A designed two-helix minibinder against a bacterial hydrogenase maturation protease

The target is a bacterial hydrogenase maturation protease, an enzyme that trims the tail of a hydrogenase subunit during assembly; the sequence used here may be one domain of it. The binder is a 76-residue minibinder. Both the complexes and the binding outcomes described below are computed from models, not measured, so whether any of these designs binds in reality remains unknown.

Target sequence: MIATTLVVGLGNPILGDDGVGWRVAERVREAIDDPEVDVLCLSLGGLSLVEHLAGYRRAIIVDAMTTGAAPGSLHRFAARDLDELGVQHTASVHDLSLRSALAFARELGLDLPDDIRVVGVETRPEFEFGEGLGEAVGRAVPLAVAVVMDALQS
Starting design: MRRRSRREREEEAERFLKMIAEEKADAIILTAALLALGEEIGSEELKELAEELEEAAMERISRMYKAFEKYFFEEQ

Predicted complex (target, then binder):
């Protein structure tokens, strides 16, 4: 039997808070021992993401977001909701890249999961070179892990 | 204790520039794919999305280079 769920951490792990998706995904990988779940880290939600999504029934994508909320805030939504909001409000390049790749894949009829969810961690818009997370974002990691683990059980 | 040698800093820079190149390549490919598909099926929405993505990606890449420059050329 192959895995049915994919957890994806997106971002750049050497660009400060932009790497938070990887940190959460790595923690989920350590916490879960379930052959039904695969965990992956990617730099962006472009075509590479779409290629990896094919064949899974469910995906949970963890990514940094910049919406103006307090750093460390968590956002939870279905990727379908992202598509509906994308024309009106664009929060970040990660968001736009993900929406773009999903739109492309759907138009081509690629085998995407029916259930794609996003867990966003609010970050500051400024980039800093390095692997460290800011204090607020770092404190959000265990909370984001809990959100992902809960989603895996629903 | 010495934090980083010149060689270690050069390896770190190479890793960072490689990741920038990967993000740039992904954005270029996706933008081109959206434009091509939008033209093929007559979708102005896909073409507009491609233009928005290209602009956002260029801005992100510029910000990534500024962070790199700050790290390597702020001689304090």
């Amino acid at each position: 039997m192959i895995a049915t769920t994919l957890v994806v951490g997106l971002g750049n792990p050497i660009l400060g808070d932009d790497g938070v998706g990887w940190r959460v995904a790595e923690r989920v990988r350590e916490a879960i021992d379930d052959p039904e779940v695969d965990v992956l880290c990617l730099s962006l939600g472009g075509l590479s993401l779409v290629e990896h999504l094919a064949g899974y029934r469910r995906a949970i994508i963890v990514d940094a977001m910049t919406t103006g909320a307090a750093p460390g805030s968590l956002h939870r939504f279905a990727a379908r909701d992202l598509d509906e909001l994308g024309v009106q409000h664009t929060a970040s390049v990660h968001d736009l890249s993900l929406r773009s790749a999903l739109a492309f894949a759907r138009e081509l009829g690629l085998d995407l999961p029916d259930d794609i969810r996003v867990v966003g961690v609010e970050t500051r818009p400024e980039f800093e070179f390095g692997e460290g997370l800011g204090e607020a974002v770092g404190r959000a990691v265990p909370l984001a892990v809990a959100v992902v683990m809960d989603a895996l059980q629903s | 204790m010495r934090r980083r040698s010149r060689r270690e800093r050069e390896e770190e820079a190479e890793r960072f520039l490689k990741m920038i190149a990967e993000e740039k390549a992904d954005a270029i490919i996706l933008t081109a794919a959206l434009l091509a598909l939008g033209e093929e099926i007559g979708s102005e929405e896909l073409k507009e999305l491609a233009e928005e993505l290209e602009e956002a990606a260029m801005e992100r890449i510029s910000r990534m280079y500024k962070a790199f420059e700050k790290y390597f050329f702020e001689e304090q």

The starting design lays two helices across the target. On helix 1, Arg15 pairs its charge with the target's Glu131, and Phe16 rests against the target's Ile14, Leu15 and Phe129. Met19 sits over Asn12, Pro13 and Ile14 of the target, while Glu23 lies near Asp18, a residue of the same charge. Further along, Leu30, Ala33, Leu34 and Leu37 cover a largely nonpolar stretch of the target that includes Leu47, Ala101, Phe104 and Leu108, and Ile41 ends the row against Glu107. On helix 2, Leu53 and Ala56 meet the target's Leu96 and Val93. Arg60 forms a salt bridge with Asp18, Arg63 hydrogen-bonds to the backbone of Pro125, and Met64, Ala67 and Tyr71 lie along Phe127 and Phe129. This is the first working design, against which the first mutant is compared.

In the presence of M19V and L30F, binding to the target appears enhanced, by a plain margin in the predictions. Met19 touches the target's Asn12, Pro13 and Ile14, whereas Val19 keeps only Ile14. Leu30 lies against Leu47, Ser100 and Ala101; Phe30 holds all three and adds Gly46 and Phe104. The broader aromatic side chain probably covers more of this nonpolar patch, although the two replacements are not tested apart. Both are carried forward in the new working design, where Glu23 now hydrogen-bonds to the target's Asn12.

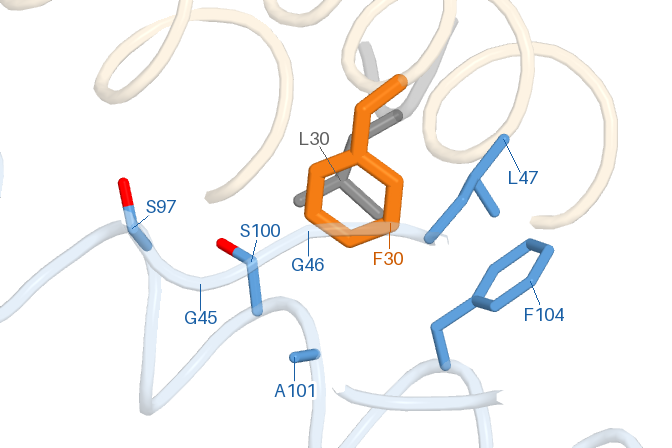
Close-up of L30F, with the old side chain in gray, the new one in orange and target residues including Leu47, Ser100, Ala101 and Phe104 in blue. Each close-up shows one of several predicted models, with close polar atoms joined by dashes; only those that persist from model to model count as bonds in the text.

The next mutant combines F16I, E23T, L34A and R60V. It is a drop: the variant is predicted to bind the target far worse. Ile16 keeps the contacts of Phe16 with the target's Ile14 and Phe129. Thr23 exchanges the hydrogen bond to Asn12 for contact with Leu44, and Ala34 only grazes Phe104, where Leu34 also covers Ser100. Val60 still touches Val93 and Phe127 but gives up the salt bridge between Arg60 and the target's Asp18. A nonpolar side chain leaves that acid without a partner, a likely part of the loss, though four replacements share it. The working design stands.

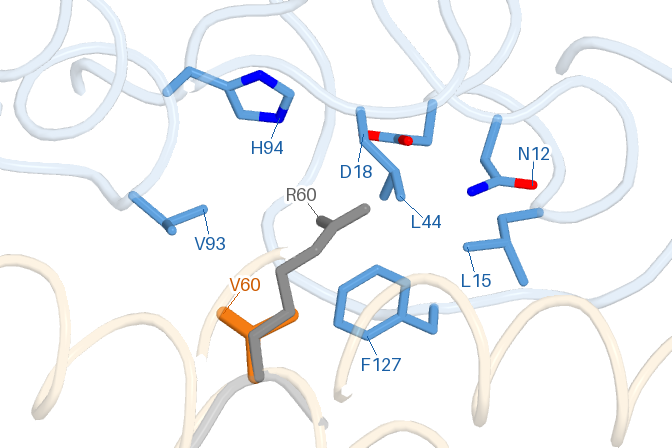
Close-up of R60V, with target residues including Asp18, Leu44, Val93 and Phe127.

L46E and R60A versus the working design, on predicted binding: a large advantage to the working design. Leu46 sits against the target's Ala103 and Glu107, and Arg60 again pairs with Asp18 while touching Leu44, Val93 and Phe127. The model does not settle on a reliable placement for this mutant, so its new contacts cannot be read. On charge alone, Glu46 would bring an acid toward Glu107, and Ala60 cannot answer Asp18; either could contribute. Neither replacement is kept.

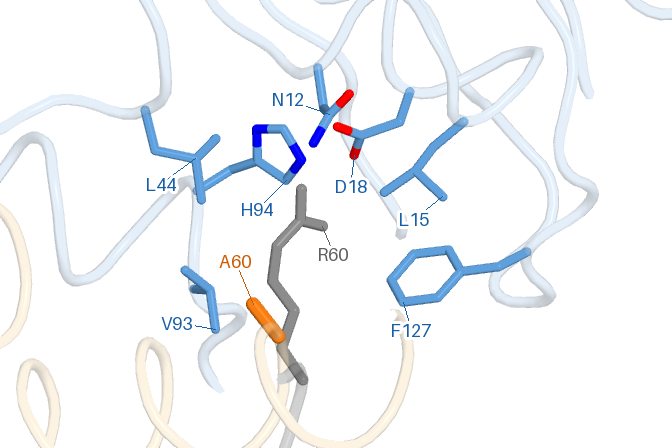
Close-up of R60A, with the variant laid onto the earlier design's pose and target residues including Asp18, Leu44, Val93 and Phe127.

Predicted binding after R15S and L37M is weaker, by a plain margin. Arg15 forms a salt bridge with the target's Glu131, while Ser15 makes only slight contact with Ile14. Met37 keeps the contacts of Leu37 with Phe104 and Leu108 and also reaches Glu107. Losing the charge pair at position 15 is the more visible cost, but the pairing of edits leaves its share unproven. Arg15 and Leu37 remain.

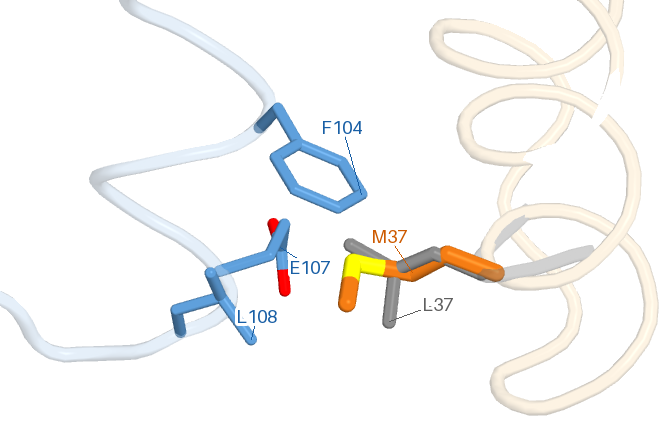
Close-up of L37M, with the target's Phe104, Glu107 and Leu108.

In the presence of E48D, binding to the target appears unaffected in the predictions. Glu48, on helix 2, has no steady contact with the target, and neither does Asp48. The replacement keeps the charge and shortens the side chain at a position that does not face the target closely, which fits the flat result. The working design keeps Glu48.

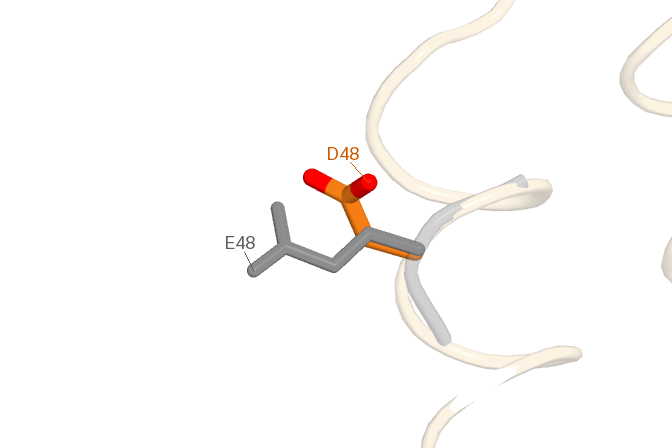
Close-up of E48D, where no target residue is close enough to be drawn.

The mutant with I41R and M64V is neither a gain nor a loss: its predicted binding is about the same. Ile41 rests against the target's Glu107; Arg41 touches it too, and adds a salt bridge and a hydrogen bond to its backbone. Val64 keeps the contacts of Met64 with Leu15 and Phe127 and gains Phe129. The added charge pair suits Glu107 on paper, yet no net benefit appears, and an effect of one replacement could be hiding an opposite effect of the other. Neither is adopted.

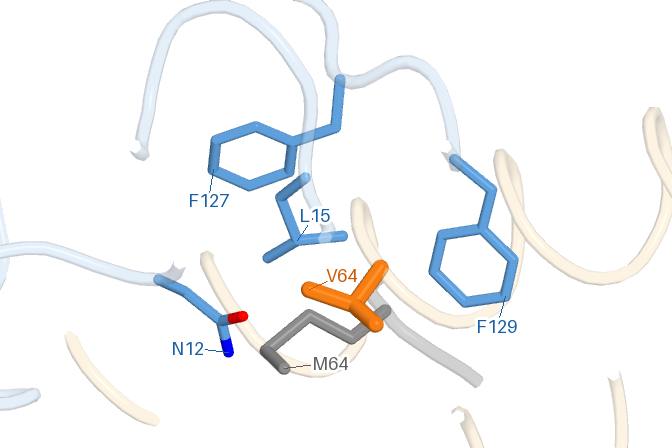
Close-up of M64V, with the target's Asn12, Leu15, Phe127 and Phe129.

I41T versus the working design, on predicted binding: a plain advantage to the variant. This is a single replacement, so the change belongs to it. Ile41 offers the target's Glu107 only a nonpolar surface, whereas Thr41 touches the same residue and forms a hydrogen bond with it. A small polar side chain probably suits this acid better than a purely nonpolar one. Leu37, one turn back on the helix, also gains contact with Glu107. Thr41 joins the working design.

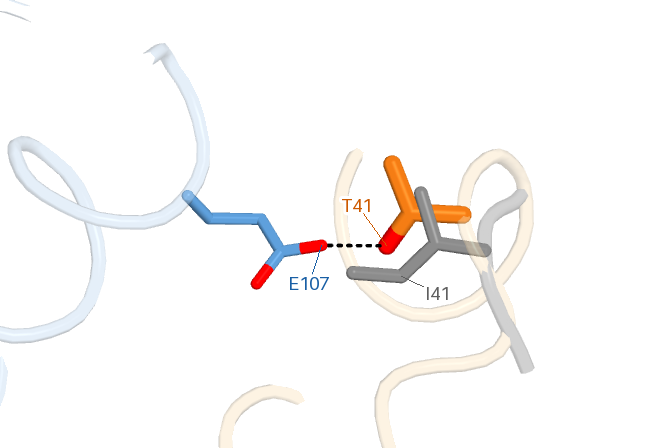
Close-up of I41T, with the target's Glu107.

Predicted binding after I20M and L49N is plainly weaker. Ile20 has only marginal contact with the target's Phe129, and Met20 has no steady contact at all. Leu49 lies at the edge of Leu96, Arg99, Ser100 and Ala103, while Asn49 rests more firmly on Ser100 alone. Elsewhere Phe68 loses its contact with Phe129. A polar Asn may suit the nonpolar part of this surface less well than Leu, but the contacts do not settle which replacement matters. Both are dropped.

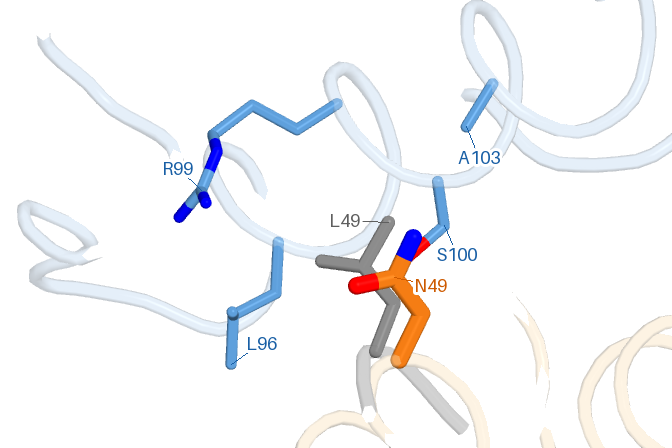
Close-up of L49N, with the target's Leu96, Arg99, Ser100 and Ala103.

In the presence of R15Y, A33Q, E45D and R60E, binding to the target appears diminished, again by a plain margin in the predictions. Tyr15 rests on the target's Ile14, which Arg15 only brushes in this working design. Gln33 keeps the contact of Ala33 with Phe104, and Asp45 no longer sits near the target's Asp83, as Glu45 does. Glu60 retains Val93 and Phe127 but loses Leu44 and places a negative charge near Asp18, where Arg60 makes a salt bridge. That repulsion is a plausible cause, though not an isolated one. The working design is unchanged.

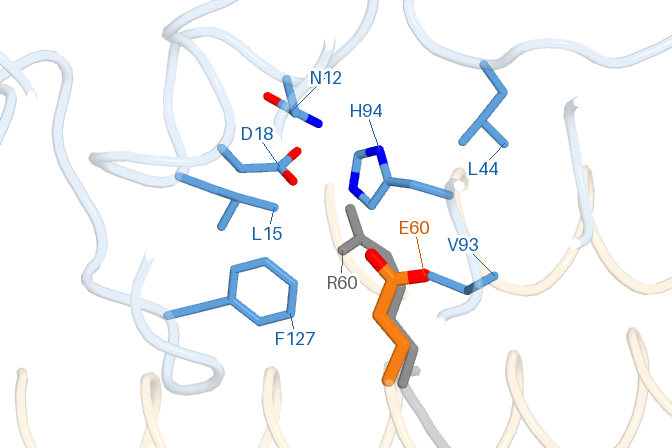
Close-up of R60E, with target residues including Asp18, Leu44, Val93 and Phe127.

The mutant carrying F16Y, L34Q, R63Y and F68N is a drop, predicted to bind the target far worse. In the working design Phe16 meets the target's Ile14 and Phe129, Leu34 meets Ser100 and Phe104, Arg63 holds the backbone of Pro125 and touches Phe127, and Phe68 lies on Phe129. None of the four new side chains is placed reliably by the model. Polar Gln34 and Asn68 would stand where nonpolar side chains face aromatic ones, which may be unfavorable, but no single replacement can be blamed. All four are discarded.

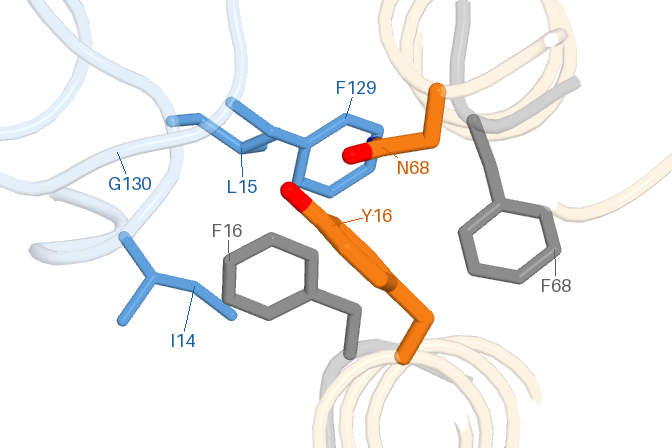
Close-up of F16Y and F68N, with the variant laid onto the earlier design's pose and the target's Ile14, Leu15, Phe129 and Gly130.

E23Y, L34W, T41N and L46N versus the working design, on predicted binding: a large advantage to the working design. Tyr23 leaves Asn12 and turns to the target's Leu44. Trp34 keeps Phe104 and gains Ala103 and Glu107, but loses Ser100. Asn41 and Asn46 each make only slight contact with Glu107, where Thr41 has a hydrogen bond and Leu46 a fuller contact that extends to Ala103. The much larger Trp may crowd its neighbors, an inference that four simultaneous replacements cannot confirm. The working design stays in place.

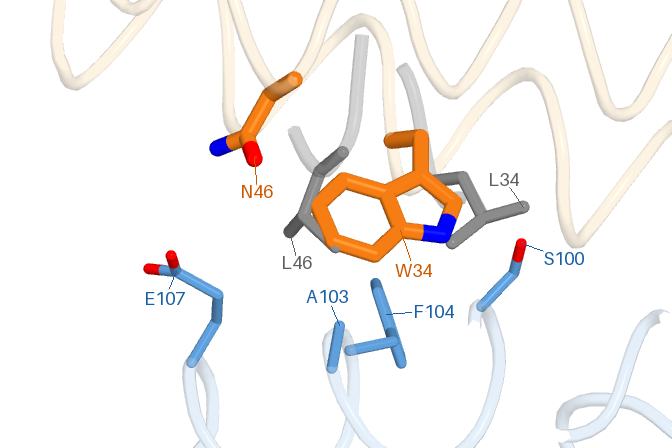
Close-up of L34W and L46N, with the target's Ser100, Ala103, Phe104 and Glu107.

Predicted binding after E23V is far weaker, and here one replacement accounts for the whole change. Glu23 hydrogen-bonds to the target's Asn12; Val23 only skims Asn12 and Leu44. A nonpolar side chain cannot replace that hydrogen bond, which probably explains much of the loss. Arg60 picks up a hydrogen bond to the target's His94, but this does not rescue the mutant. Glu23 is retained.

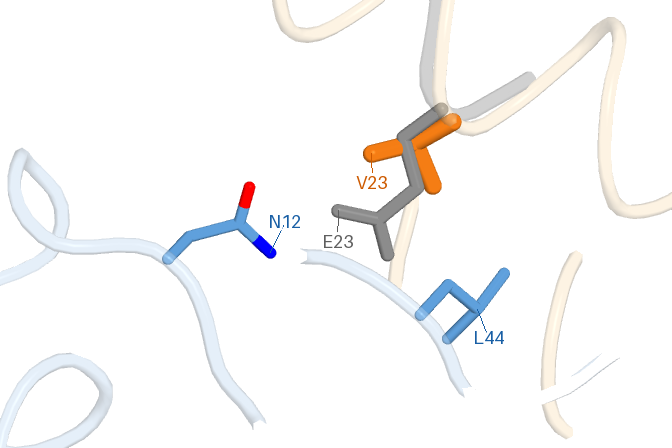
Close-up of E23V, with the target's Asn12 and Leu44.

In the presence of E45L, R60Y, M64A and Y71H, binding to the target appears enhanced, by a plain margin in the predictions. Tyr60 gives up the salt bridge of Arg60 but hydrogen-bonds to both Asn12 and Asp18 of the target, and it adds Leu15 to the contacts with Leu44, Val93 and Phe127. Ala64 keeps Leu15 and Phe127, and His71 keeps Phe129. Leu45 lightly touches Ala103 and removes the like charge that Glu45 holds near Asp83. Tyr60 joins polar and aromatic character at a site that offers both kinds of partner, a likely help, but the four replacements are not separated. All four enter the working design, in which Glu23 also hydrogen-bonds to the target's Ser43.

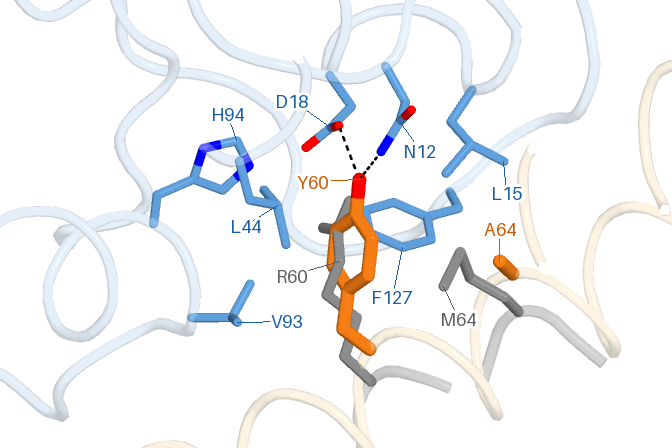
Close-up of R60Y and M64A, with target residues including Asn12, Leu15, Asp18 and Phe127.

The R63M mutant brings no gain and no loss; its predicted binding is about the same. Arg63 hydrogen-bonds to the backbone of the target's Pro125 and touches Phe127. Met63 keeps Phe127 and loses the hydrogen bond. Since this is a single replacement, the result suggests that contact with Phe127 is enough here and that the hydrogen bond adds little. Arg63 stays in the working design.

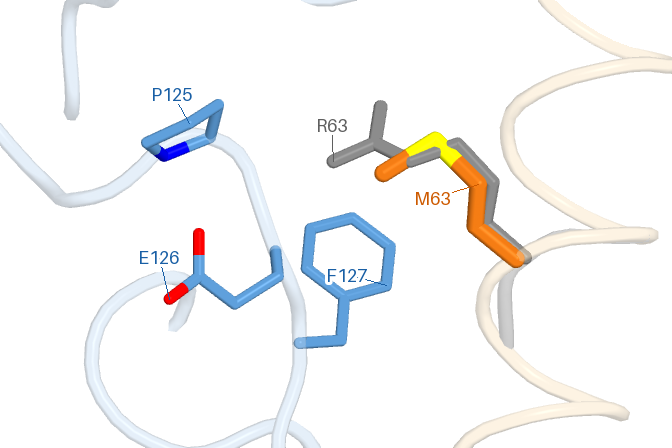
Close-up of R63M, with the target's Pro125, Glu126 and Phe127.

F16L, L37A, L46V and E52V versus the working design, on predicted binding: a large advantage to the working design. Leu16 keeps Phe129 and regains Ile14. Ala37 holds the target's Phe104 and Leu108 but loses Glu107, and Val46 keeps both Ala103 and Glu107. Val52 adds Val87 and His89 to the contact that Glu52 makes with Leu96. Most listed contacts survive, so they do not fully explain so large a loss; the smaller side chains at 37 and 46 may fill the interface less well. None of the four is kept.

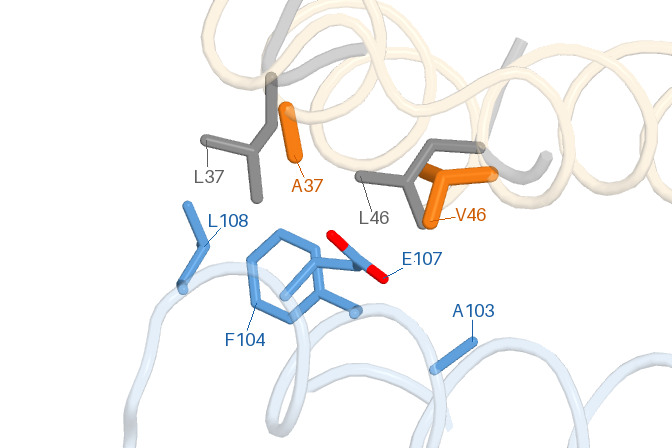
Close-up of L37A and L46V, with the target's Ala103, Phe104, Glu107 and Leu108.

Predicted binding after L34F is far weaker, and the replacement stands alone. Phe34 touches the same target residues as Leu34, Ser100 and Phe104, so the direct contacts do not explain the result. The visible change is at Thr41, which loses its contact and hydrogen bond with Glu107. The bulkier ring may disturb the fit around it, though this remains a guess. Leu34 is retained.

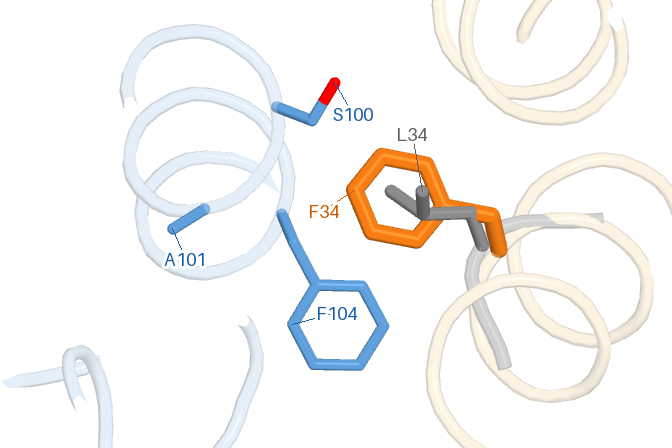
Close-up of L34F, with the target's Ser100, Ala101 and Phe104.

In the presence of E12A, R15M, F16R and A67E, binding to the target appears strongly diminished in the predictions. Ala12 loses the contact of Glu12 with Phe129, and Met15 loses both Ile14 and the salt bridge with Glu131. Arg16 still reaches Ile14 and Phe129. Glu67 touches Phe127, Glu128 and Phe129, where Ala67 touches only the first two. Putting an acid beside the target's Glu128 while removing the partner of Glu131 is unfavorable on charge, but the contributions cannot be divided. The working design is kept.

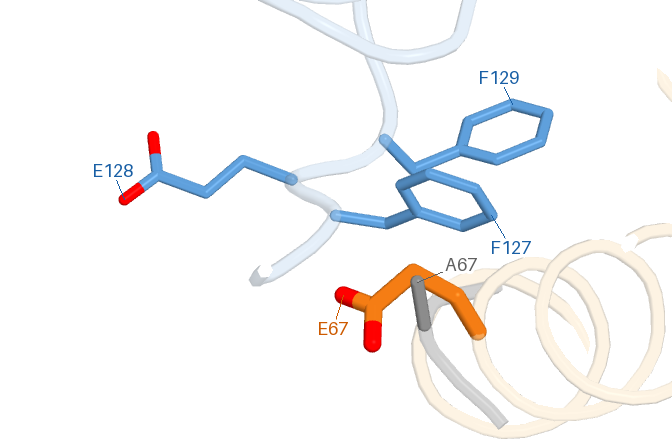
Close-up of A67E, with the target's Phe127, Glu128 and Phe129.

The mutant with F30V and Y60H is a drop, predicted to bind the target far worse. Val30 keeps Gly46 and Leu47 but loses Ser100, Ala101 and Phe104, all of which Phe30 covers. His60 keeps Val93 and Phe127 but loses both hydrogen bonds of Tyr60, to Asn12 and Asp18, along with Leu15 and Leu44. The smaller side chain at 30 and the missing polar contacts at 60 are both reasonable causes, and the pair does not tell them apart. Neither replacement is adopted.

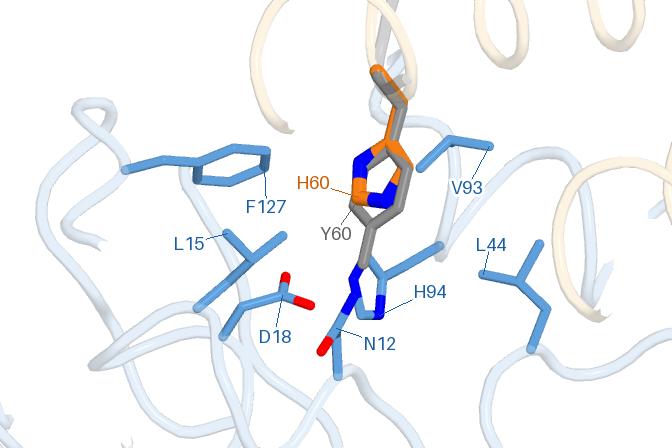
Close-up of Y60H, with target residues including Asn12, Leu15, Asp18 and Phe127.

The best design is therefore the one that carries M19V, L30F, I41T, E45L, R60Y, M64A and Y71H. It is predicted to bind far better than the starting design, and the model places its interface with confidence.

Best design: MRRRSRREREEEAERFLKVIAEEKADAIIFTAALLALGEETGSELLKELAEELEEAAMEYISRAYKAFEKHFFEEQ

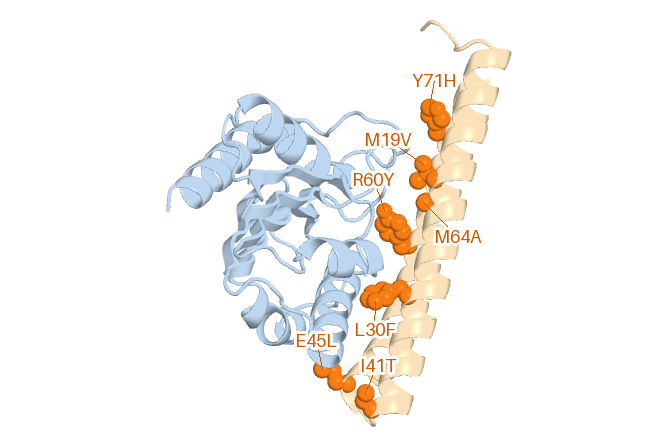
The whole final complex, with the target in pale blue, the binder in pale orange and the side chains that differ from the start as orange spheres.

Taken together, the predictions favor a binder that matches two kinds of surface on this target. The nonpolar surface around Leu47, Ala101, Phe104 and Leu108 is met by Phe30, Leu34 and Leu37, with Leu46 beside them at Ala103. Position 34 is the most clearly defined: Phe alone costs a great deal, and Ala, Gln and Trp all appear in losing combinations, so Leu is the choice to keep. Large nonpolar side chains also look preferable at 30, 37 and 46, with less certainty because those replacements always come in company.

The polar surface around Asn12 and Asp18 needs side chains that can answer it. Glu23 is well supported, since Val alone is far worse. At position 60, Tyr is favored for combining hydrogen bonds with broad contact; Val, Ala, Glu and His all fall in weaker mutants, though never alone. At position 41, Thr facing Glu107 is a gain in its own right. Arg15 opposite Glu131 and Phe16 near Phe129 are best left alone, as every mutant that changes them is weaker, again alongside other edits. Position 63 tolerates Met, and position 48 tolerates Asp.

What the predictions advise against is a nonpolar side chain at 23, a bulky ring at 34 and, more tentatively, added negative charge near Asp18, Glu107 or Glu128.